# Shaping a minibinder against a VapC toxin

A tryptophan lies among the aliphatic side chains of a largely helical site on the target, a VapC family toxin from a type II toxin-antitoxin system of Azospirillum. The binder is a miniprotein of 63 residues.

Target sequence: MKRLTSSIVADVSLVVKWVVAEEDSDKAKVVGLGRTLLAPDLLLVECANILWRHQRRGEIGQDTAMAALTVLQAGPFTWTRDSELVGDACRLSTELNHPVYDCLYLALARQTGVPVVTADLRFAGIVQRFPAFSGSVLALNALE

Starting binder sequence: DDDDDEELEELLEEVLEELKEKGKSEVDALIVKLAYEFRRAPGSTWTKEQVKRLYKKVRKELQ

The two are predicted to dock like this:
Amino acid sequence: MKRLTSSIVADVSLVVKWVVAEEDSDKAKVVGLGRTLLAPDLLLVECANILWRHQRRGEIGQDTAMAALTVLQAGPFTWTRDSELVGDACRLSTELNHPVYDCLYLALARQTGVPVVTADLRFAGIVQRFPAFSGSVLALNALE
Amino acid sequence: DDDDDEELEELLEEVLEELKEKGKSEVDALIVKLAYEFRRAPGSTWTKEQVKRLYKKVRKELQ
Repeated sequence: MKRLTSSIVADVSLVVKWVVAEEDSDKAKVVGLGRTLLAPDLLLVECANILWRHQRRGEIGQDTAMAALTVLQAGPFTWTRDSELVGDACRLSTELNHPVYDCLYLALARQTGVPVVTADLRFAGIVQRFPAFSGSVLALNALE
Repeated sequence: DDDDDEELEELLEEVLEELKEKGKSEVDALIVKLAYEFRRAPGSTWTKEQVKRLYKKVRKELQ
């Protein structure tokens, strides 16, 4: 089991589990709530898009989606502007052959020394294949 | 302080009961509980008044 720091970079797959009941929502809360939370601004946009998709499927109402965003915006995140990350994220995206959106989180992890915690096993698995970045992205299911 | 925490816990329970009475979903309850947890997070600088304003905003959006 990997030891988790007092701070994490929280990605959208982790945070969505706090506002939409899913498998591992309890673990996502234990891992994330109680730590210093870092994120790029992109996190809120990604949350909004996922909540909108839930709304379009009839799974939640618009009032619920707006309430979730209100709470997340007021959360104790330390936000980093996407513009401060995007250059690094583009270089990482090319190096890993992986979409830039996820690489913004990895860029933040590299700039701060704080690992990303993600429920996205594909993202975590791709990063693990690169020794230079091992430990920068931690899968939720590998944590205690 | 401890008095603030008790007041906020009572407010949380009041909001949760209101959501149940209005037939709101489990997801709505999760959102309200998350706001409470954010207040209690280590390093949080949120005041009681800020939490109350957030609850007012959340309650309005769930109407």

The binder's second helix crosses the site, placing Leu34 and Phe38 against that tryptophan, target Trp18. Its third helix runs beside target Ala67, Thr70 and Ala74. Each mutant is built from and compared with the template, meaning the best design so far. All structures and effects on binding are computed estimates, untested by experiment.

## 1. Phe38 to Ile

With binder Phe38 mutated to Ile, predicted binding is greatly weakened relative to the template. The ring lies against target Trp18, Leu33, Val71, Leu72, Gly75 and Pro76, whereas the mutant cannot be placed reliably. A shorter, branched side chain probably cannot span this broad nonpolar patch.

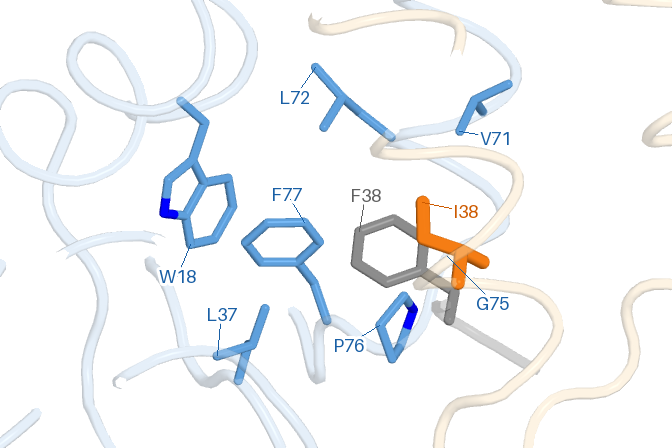
Binder Phe38 to Ile, with the old side chain gray, the new one orange, and target residues including Trp18, Val71 and Pro76 blue. Throughout, dashed lines are the polar contacts of just the one model drawn; a bond that most other predictions lack is treated as absent in the text.

## 2. Asp28 to Met

Against the template, binder Asp28 to Met is predicted to bind more weakly. The aspartate, in the second helix, hydrogen-bonds to target Thr64. Methionine is a poor substitute for that polar contact, which may explain the loss, although the mutant's position on the target is uncertain.

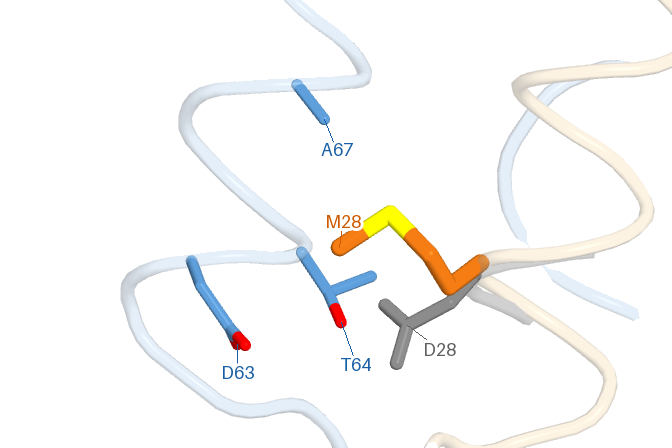
Binder Asp28 to Met, with target Asp63, Thr64 and Ala67.

## 3. Leu62 to Met

Carrying binder Leu62 to Met, the modeled complex appears about as stable as the template. Near the end of the third helix, leucine rests on target Ala67, while methionine only grazes target Asp63. The leucine contact seems to matter little, and the template stays.

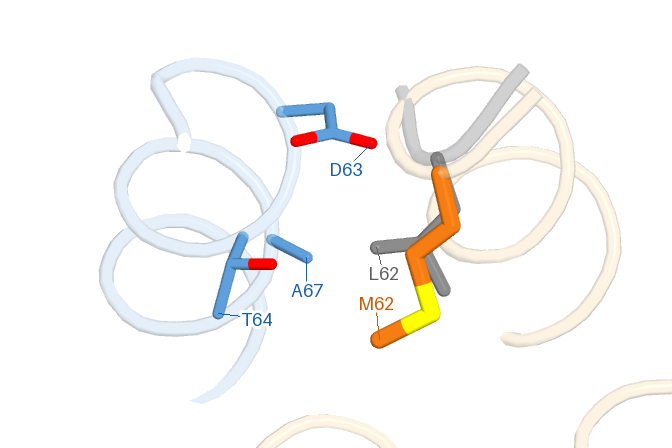
Binder Leu62 to Met, with target Asp63, Thr64 and Ala67.

## 4. Leu34 to Ile and Pro42 to Asn

The binder mutations are Leu34 to Ile and Pro42 to Asn, and predicted binding is sharply weakened. In the template, the leucine meets target Trp18, Leu33 and Val71, and the loop proline meets target Gly34. The mutant has no dependable binding mode. Altered branching may spoil the fit, or the loop may loosen, but the effects cannot be separated.

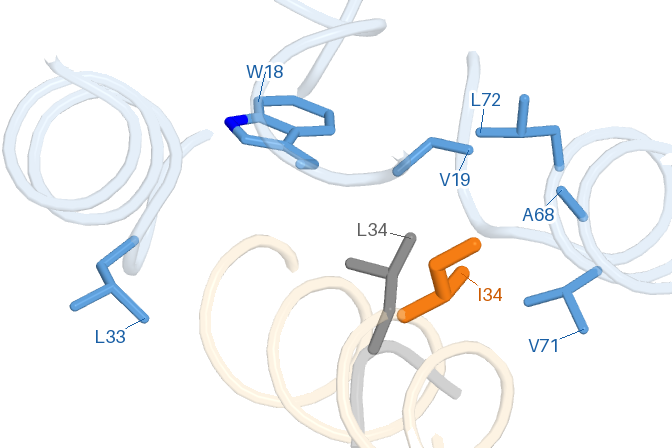
Binder Leu34 to Ile, with target Trp18, Leu33 and Val71.

## 5. Ile31 to Met and Leu34 to Gln

Compared with the template, binder Ile31 to Met with Leu34 to Gln gives far weaker computed binding. Ile31 sits against target Thr64, Ala67, Ala68 and Val71, a helical turn from binder Leu34, and no convincing complex emerges once both change. Burying a polar amide is a plausible cost, though the flexible methionine may contribute.

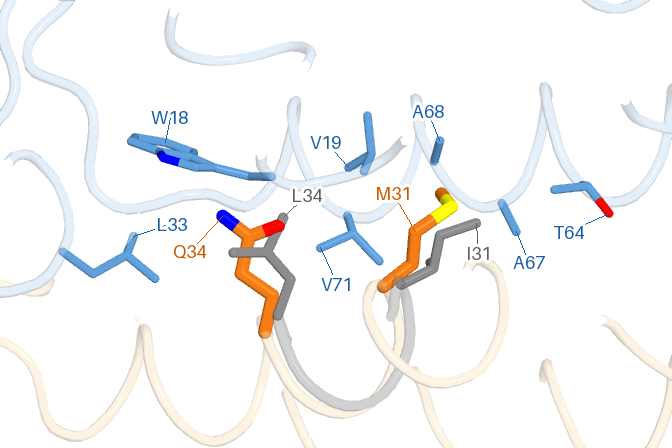
Binder Ile31 to Met and Leu34 to Gln, laid onto the earlier pose, with target Trp18, Leu33, Ala68 and Val71.

## 6. Leu30 to Gln

Carrying binder Leu30 to Gln, the modeled complex appears more stable than the template. This second-helix position exchanges nonpolar contact with target Val20 and Ala21 for a hydrogen bond to target Lys29, suggesting that this edge of the site suits a polar group. The mutant becomes the template.

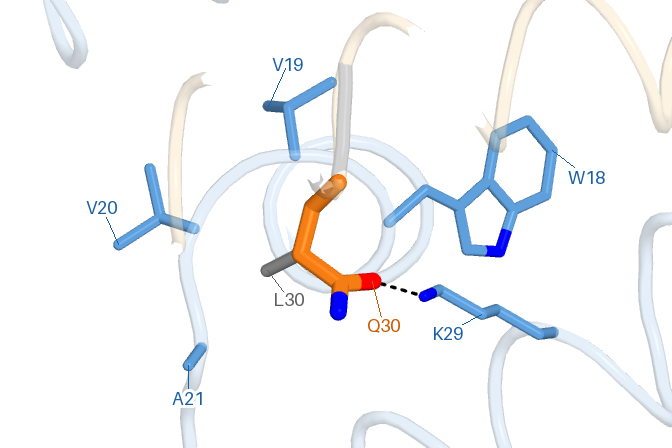
Binder Leu30 to Gln, with target Val20, Ala21 and Lys29.

## 7. Ala41 to Gln

Mutating binder Ala41 to Gln leaves predicted binding essentially unchanged. In the template this loop alanine just brushes target Leu33. Glutamine lies against target Leu33 and Pro76 and hydrogen-bonds to the target backbone at Gly34 and Arg35. The cost of ordering and desolvating it may cancel these gains, and alanine is retained.

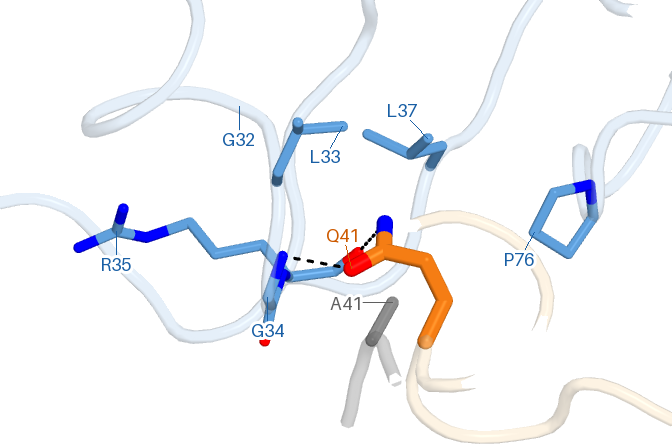
Binder Ala41 to Gln, with target Leu33, Gly34, Arg35 and Pro76.

## 8. Asp28 to Tyr

Against the template, binder Asp28 to Tyr is expected to bind far more weakly. Tyrosine still touches target Thr64 but loses the hydrogen bond. The binder shifts, making some new contacts while its Ile31, Leu54 and Lys57 leave target Val71, Ala74 and Thr70, respectively. Together with the methionine result, this suggests that position 28 needs a short hydrogen-bond acceptor.

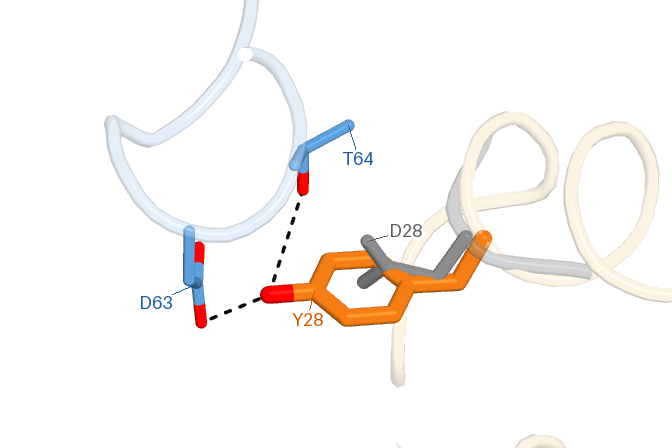
Binder Asp28 to Tyr, with target Asp63 and Thr64.

## 9. Glu61 to Lys

With binder Glu61 changed to Lys, the modeled complex appears less stable than the template. This third-helix residue trades contact with target Ala67 for a hydrogen bond to target Thr64, and binder Gln30 reaches target Val19. These contacts do not explain the decline.

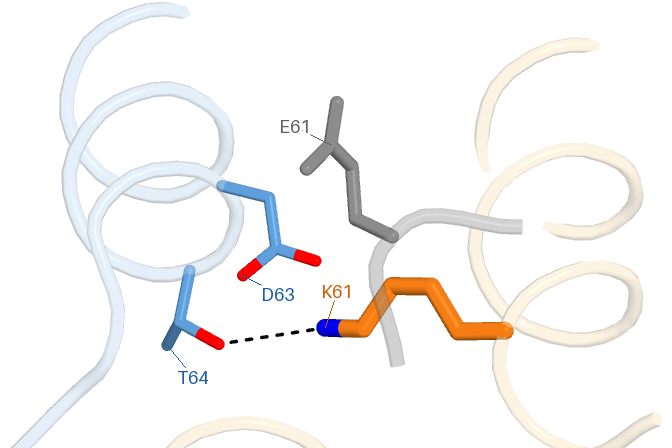
Binder Glu61 to Lys, with the old binder laid onto the new pose beside target Asp63 and Thr64.

## 10. Leu54 to Lys

The mutation is binder Leu54 to Lys, and predicted binding is greatly weakened. Leucine reaches from the third helix to target Ala74, whereas lysine only skims target Thr70 and Val71. Despite gains at the edges, binder Ile31 loses target Thr64, and binder Leu34 and Ala35 lose target Val71. A charge beside this mostly nonpolar surface probably disturbs the central packing.

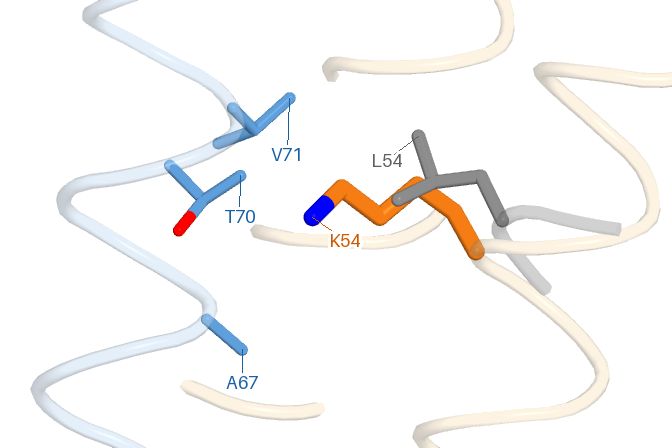
Binder Leu54 to Lys, with the old binder laid onto the new pose beside target Ala67, Thr70 and Val71.

## 11. Phe38 to Lys

Relative to the template, binder Phe38 to Lys gives much weaker computed binding. The mutant finds no trustworthy placement. Lysine has length, but its narrow chain and charged tip presumably cannot replace a flat ring against target Trp18, Leu72 and their neighbors.

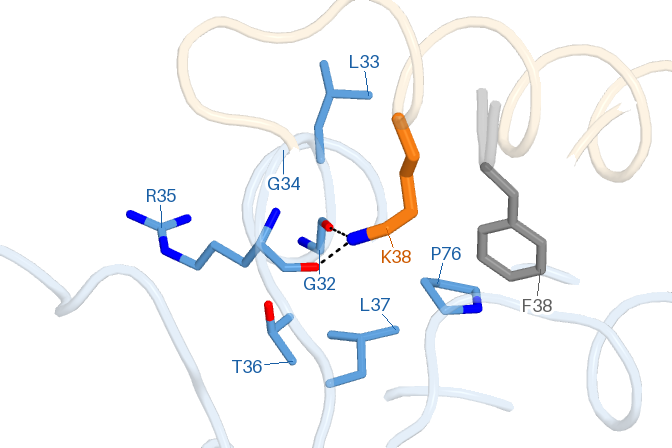
Binder Phe38 to Lys, with target Leu33, Gly34, Arg35 and Pro76.

## 12. Lys24 to Asn and Ala35 to Lys

Carrying binder Lys24 to Asn and Ala35 to Lys, the modeled complex appears far less stable than the template, and its geometry is uncertain. The first mutation removes a loop's salt bridge to target Asp63. The second puts a long, charged chain where a methyl group meets target Val71. Either or both could be responsible.

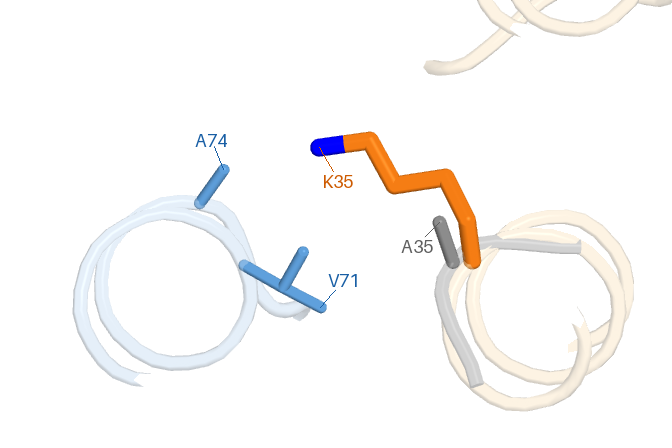
Binder Ala35 to Lys, with target Val71 and Ala74.

## 13. Val27 to Ser and Leu54 to Phe

The binder mutations are Val27 to Ser and Leu54 to Phe, and predicted binding is greatly improved. Early in the second helix, valine's contacts with target Ile60 and Thr64 give way to a serine hydrogen bond with the backbone of target Ala21. Phenylalanine covers target Ala67, Thr70 and Val71 in place of leucine's contact with Ala74.

The neighbors adjust as well. Binder Gln30 leaves target Lys29 to bond with the backbone of target Lys17 and Trp18, and binder Glu26 meets target Ala21. Binder Ile31 and Phe38 lose target Val71 and Leu33, respectively. Backbone hydrogen bonding and broader aromatic packing may both help, but the credit belongs to the pair. Both mutations join Gln30 in the new template.

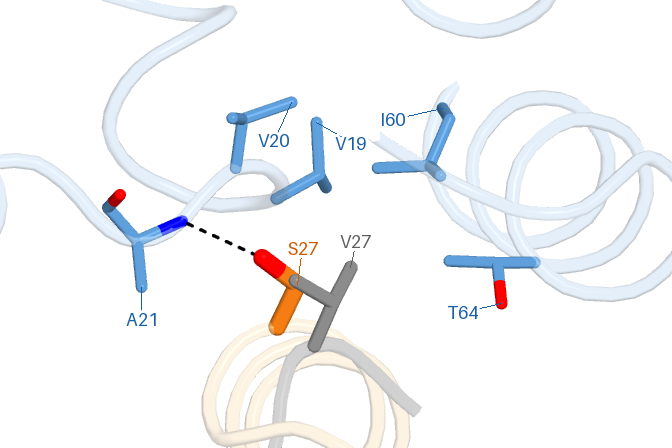
Binder Val27 to Ser, with target Ala21, Ile60 and Thr64.

## 14. Ile31 to Val and Glu61 to Leu

Against this template, binder Ile31 to Val with Glu61 to Leu is predicted to bind far more weakly. Valine keeps target Ala67 and Ala68 but loses Val19 and Thr64, and binder Gln30 loses its backbone hydrogen bonds. Leucine meets target Ala67 and removes a negative charge close to target Asp63. That apparent relief and some gains elsewhere do not compensate, perhaps because position 31 is underfilled, although neither mutation is tested alone.

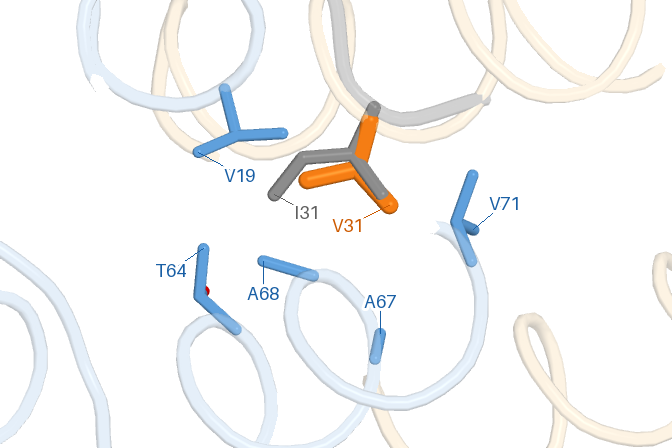
Binder Ile31 to Val, with target Val19, Thr64, Ala67 and Ala68.

## 15. Phe38 to Ala and Trp46 to Tyr

Carrying binder Phe38 to Ala and Trp46 to Tyr, the modeled complex appears less stable than the template. Of the ring's broad contacts, alanine retains only a faint one with target Val71. The loop tyrosine keeps tryptophan's partners, target Val71 and Ala74, and adds Thr70. The binder shifts, forming hydrogen bonds to the backbone of target Glu59 and Gly61 while losing other packing. The missing ring is a likely cause, given the earlier mutations at position 38, but tyrosine's share is unknown.

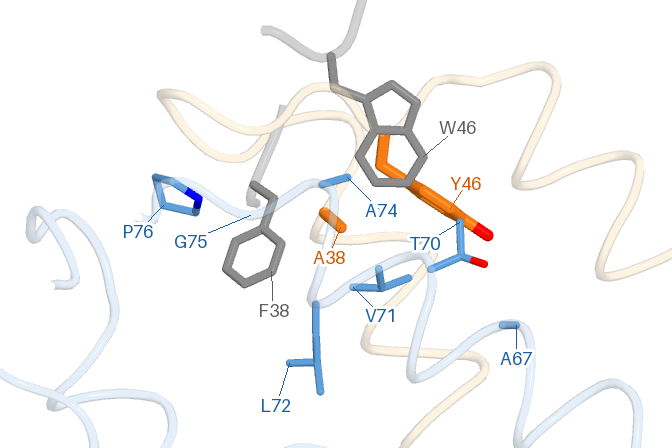
Binder Phe38 to Ala and Trp46 to Tyr, with target Thr70, Val71, Ala74 and Pro76.

## 16. Gln30 to Ile and Ser44 to Ala

Mutating binder Gln30 to Ile and Ser44 to Ala greatly weakens predicted binding. Isoleucine touches target Val19 and Ala21 but cannot make glutamine's hydrogen bonds to the backbone of target Lys17 and Trp18. Binder loop position 44 scarcely reaches target Pro76 in either form, so the lost amide is the likelier, though unproven, explanation.

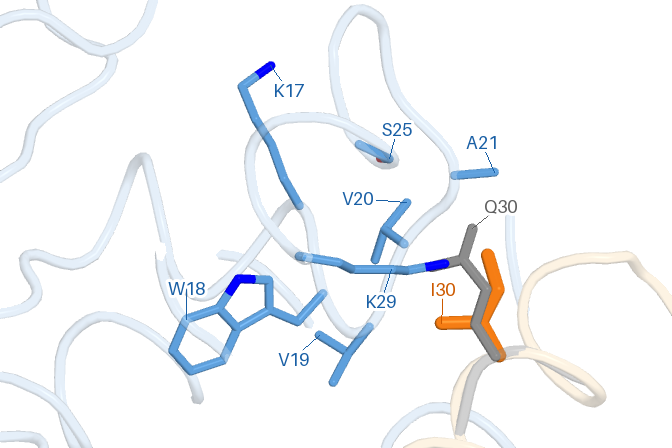
Binder Gln30 to Ile, with target Lys17, Trp18, Val19 and Ala21.

## 17. Glu26 to Asp and Phe54 to Leu

Compared with the template, binder Glu26 to Asp with Phe54 to Leu gives far weaker computed binding. The shorter acid, at the start of the second helix, nearly loses target Ala21. Leucine keeps target Val71 but gives up Ala67 and Thr70. This fits a role for the aromatic ring, without separating it from the change at position 26.

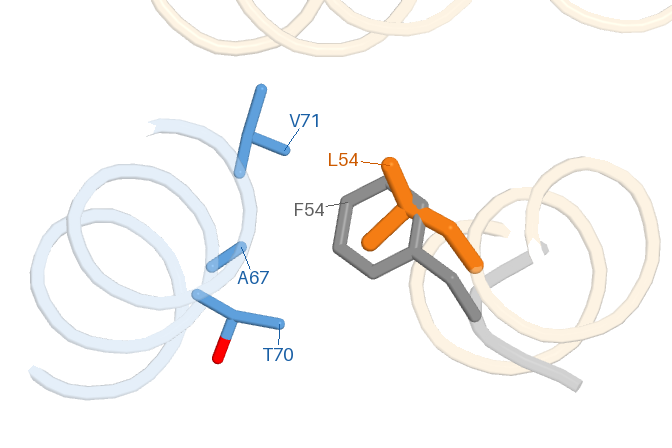
Binder Phe54 to Leu, with target Ala67, Thr70 and Val71.

## The resulting design

The best design is mutant 13, which carries Val27 to Ser, Leu30 to Gln and Leu54 to Phe. Its interface is modeled with confidence, and its predicted binding is far better than that of the starting design.

Final binder sequence: DDDDDEELEELLEEVLEELKEKGKSESDAQIVKLAYEFRRAPGSTWTKEQVKRFYKKVRKELQ

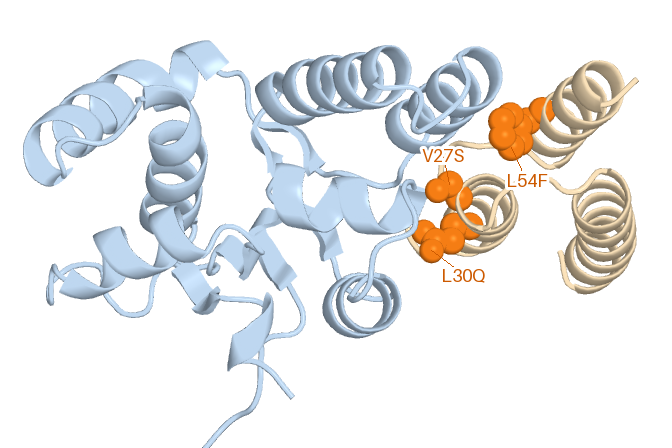
The final complex, with the target pale blue, the binder pale orange, and side chains that differ from the start as orange spheres.

## What this target wants from a binder

The predictions favor a closely fitted nonpolar center. Binder Phe38 and Leu34 cover the patch around target Trp18 and Val71, with Ile31 and a small Ala35 alongside. The case for an aromatic ring is clearest at position 38, since the other three change only in pairs. Binder position 54 also favors a nonpolar side chain, and the best design has phenylalanine there.

At the rim, the predictions favor hydrogen bonds: binder Asp28 to target Thr64, Gln30 to the target backbone at Lys17 and Trp18, and Ser27, introduced together with Phe54, to the target backbone at Ala21. Binder positions 41 and 62 tolerate the substitutions tried.

The models disfavor lysine in the nonpolar center, smaller side chains there, and bulky replacements for binder Asp28. They also disfavor lysine at binder position 61 despite its new hydrogen bond, so an added contact is best judged by how the whole interface responds.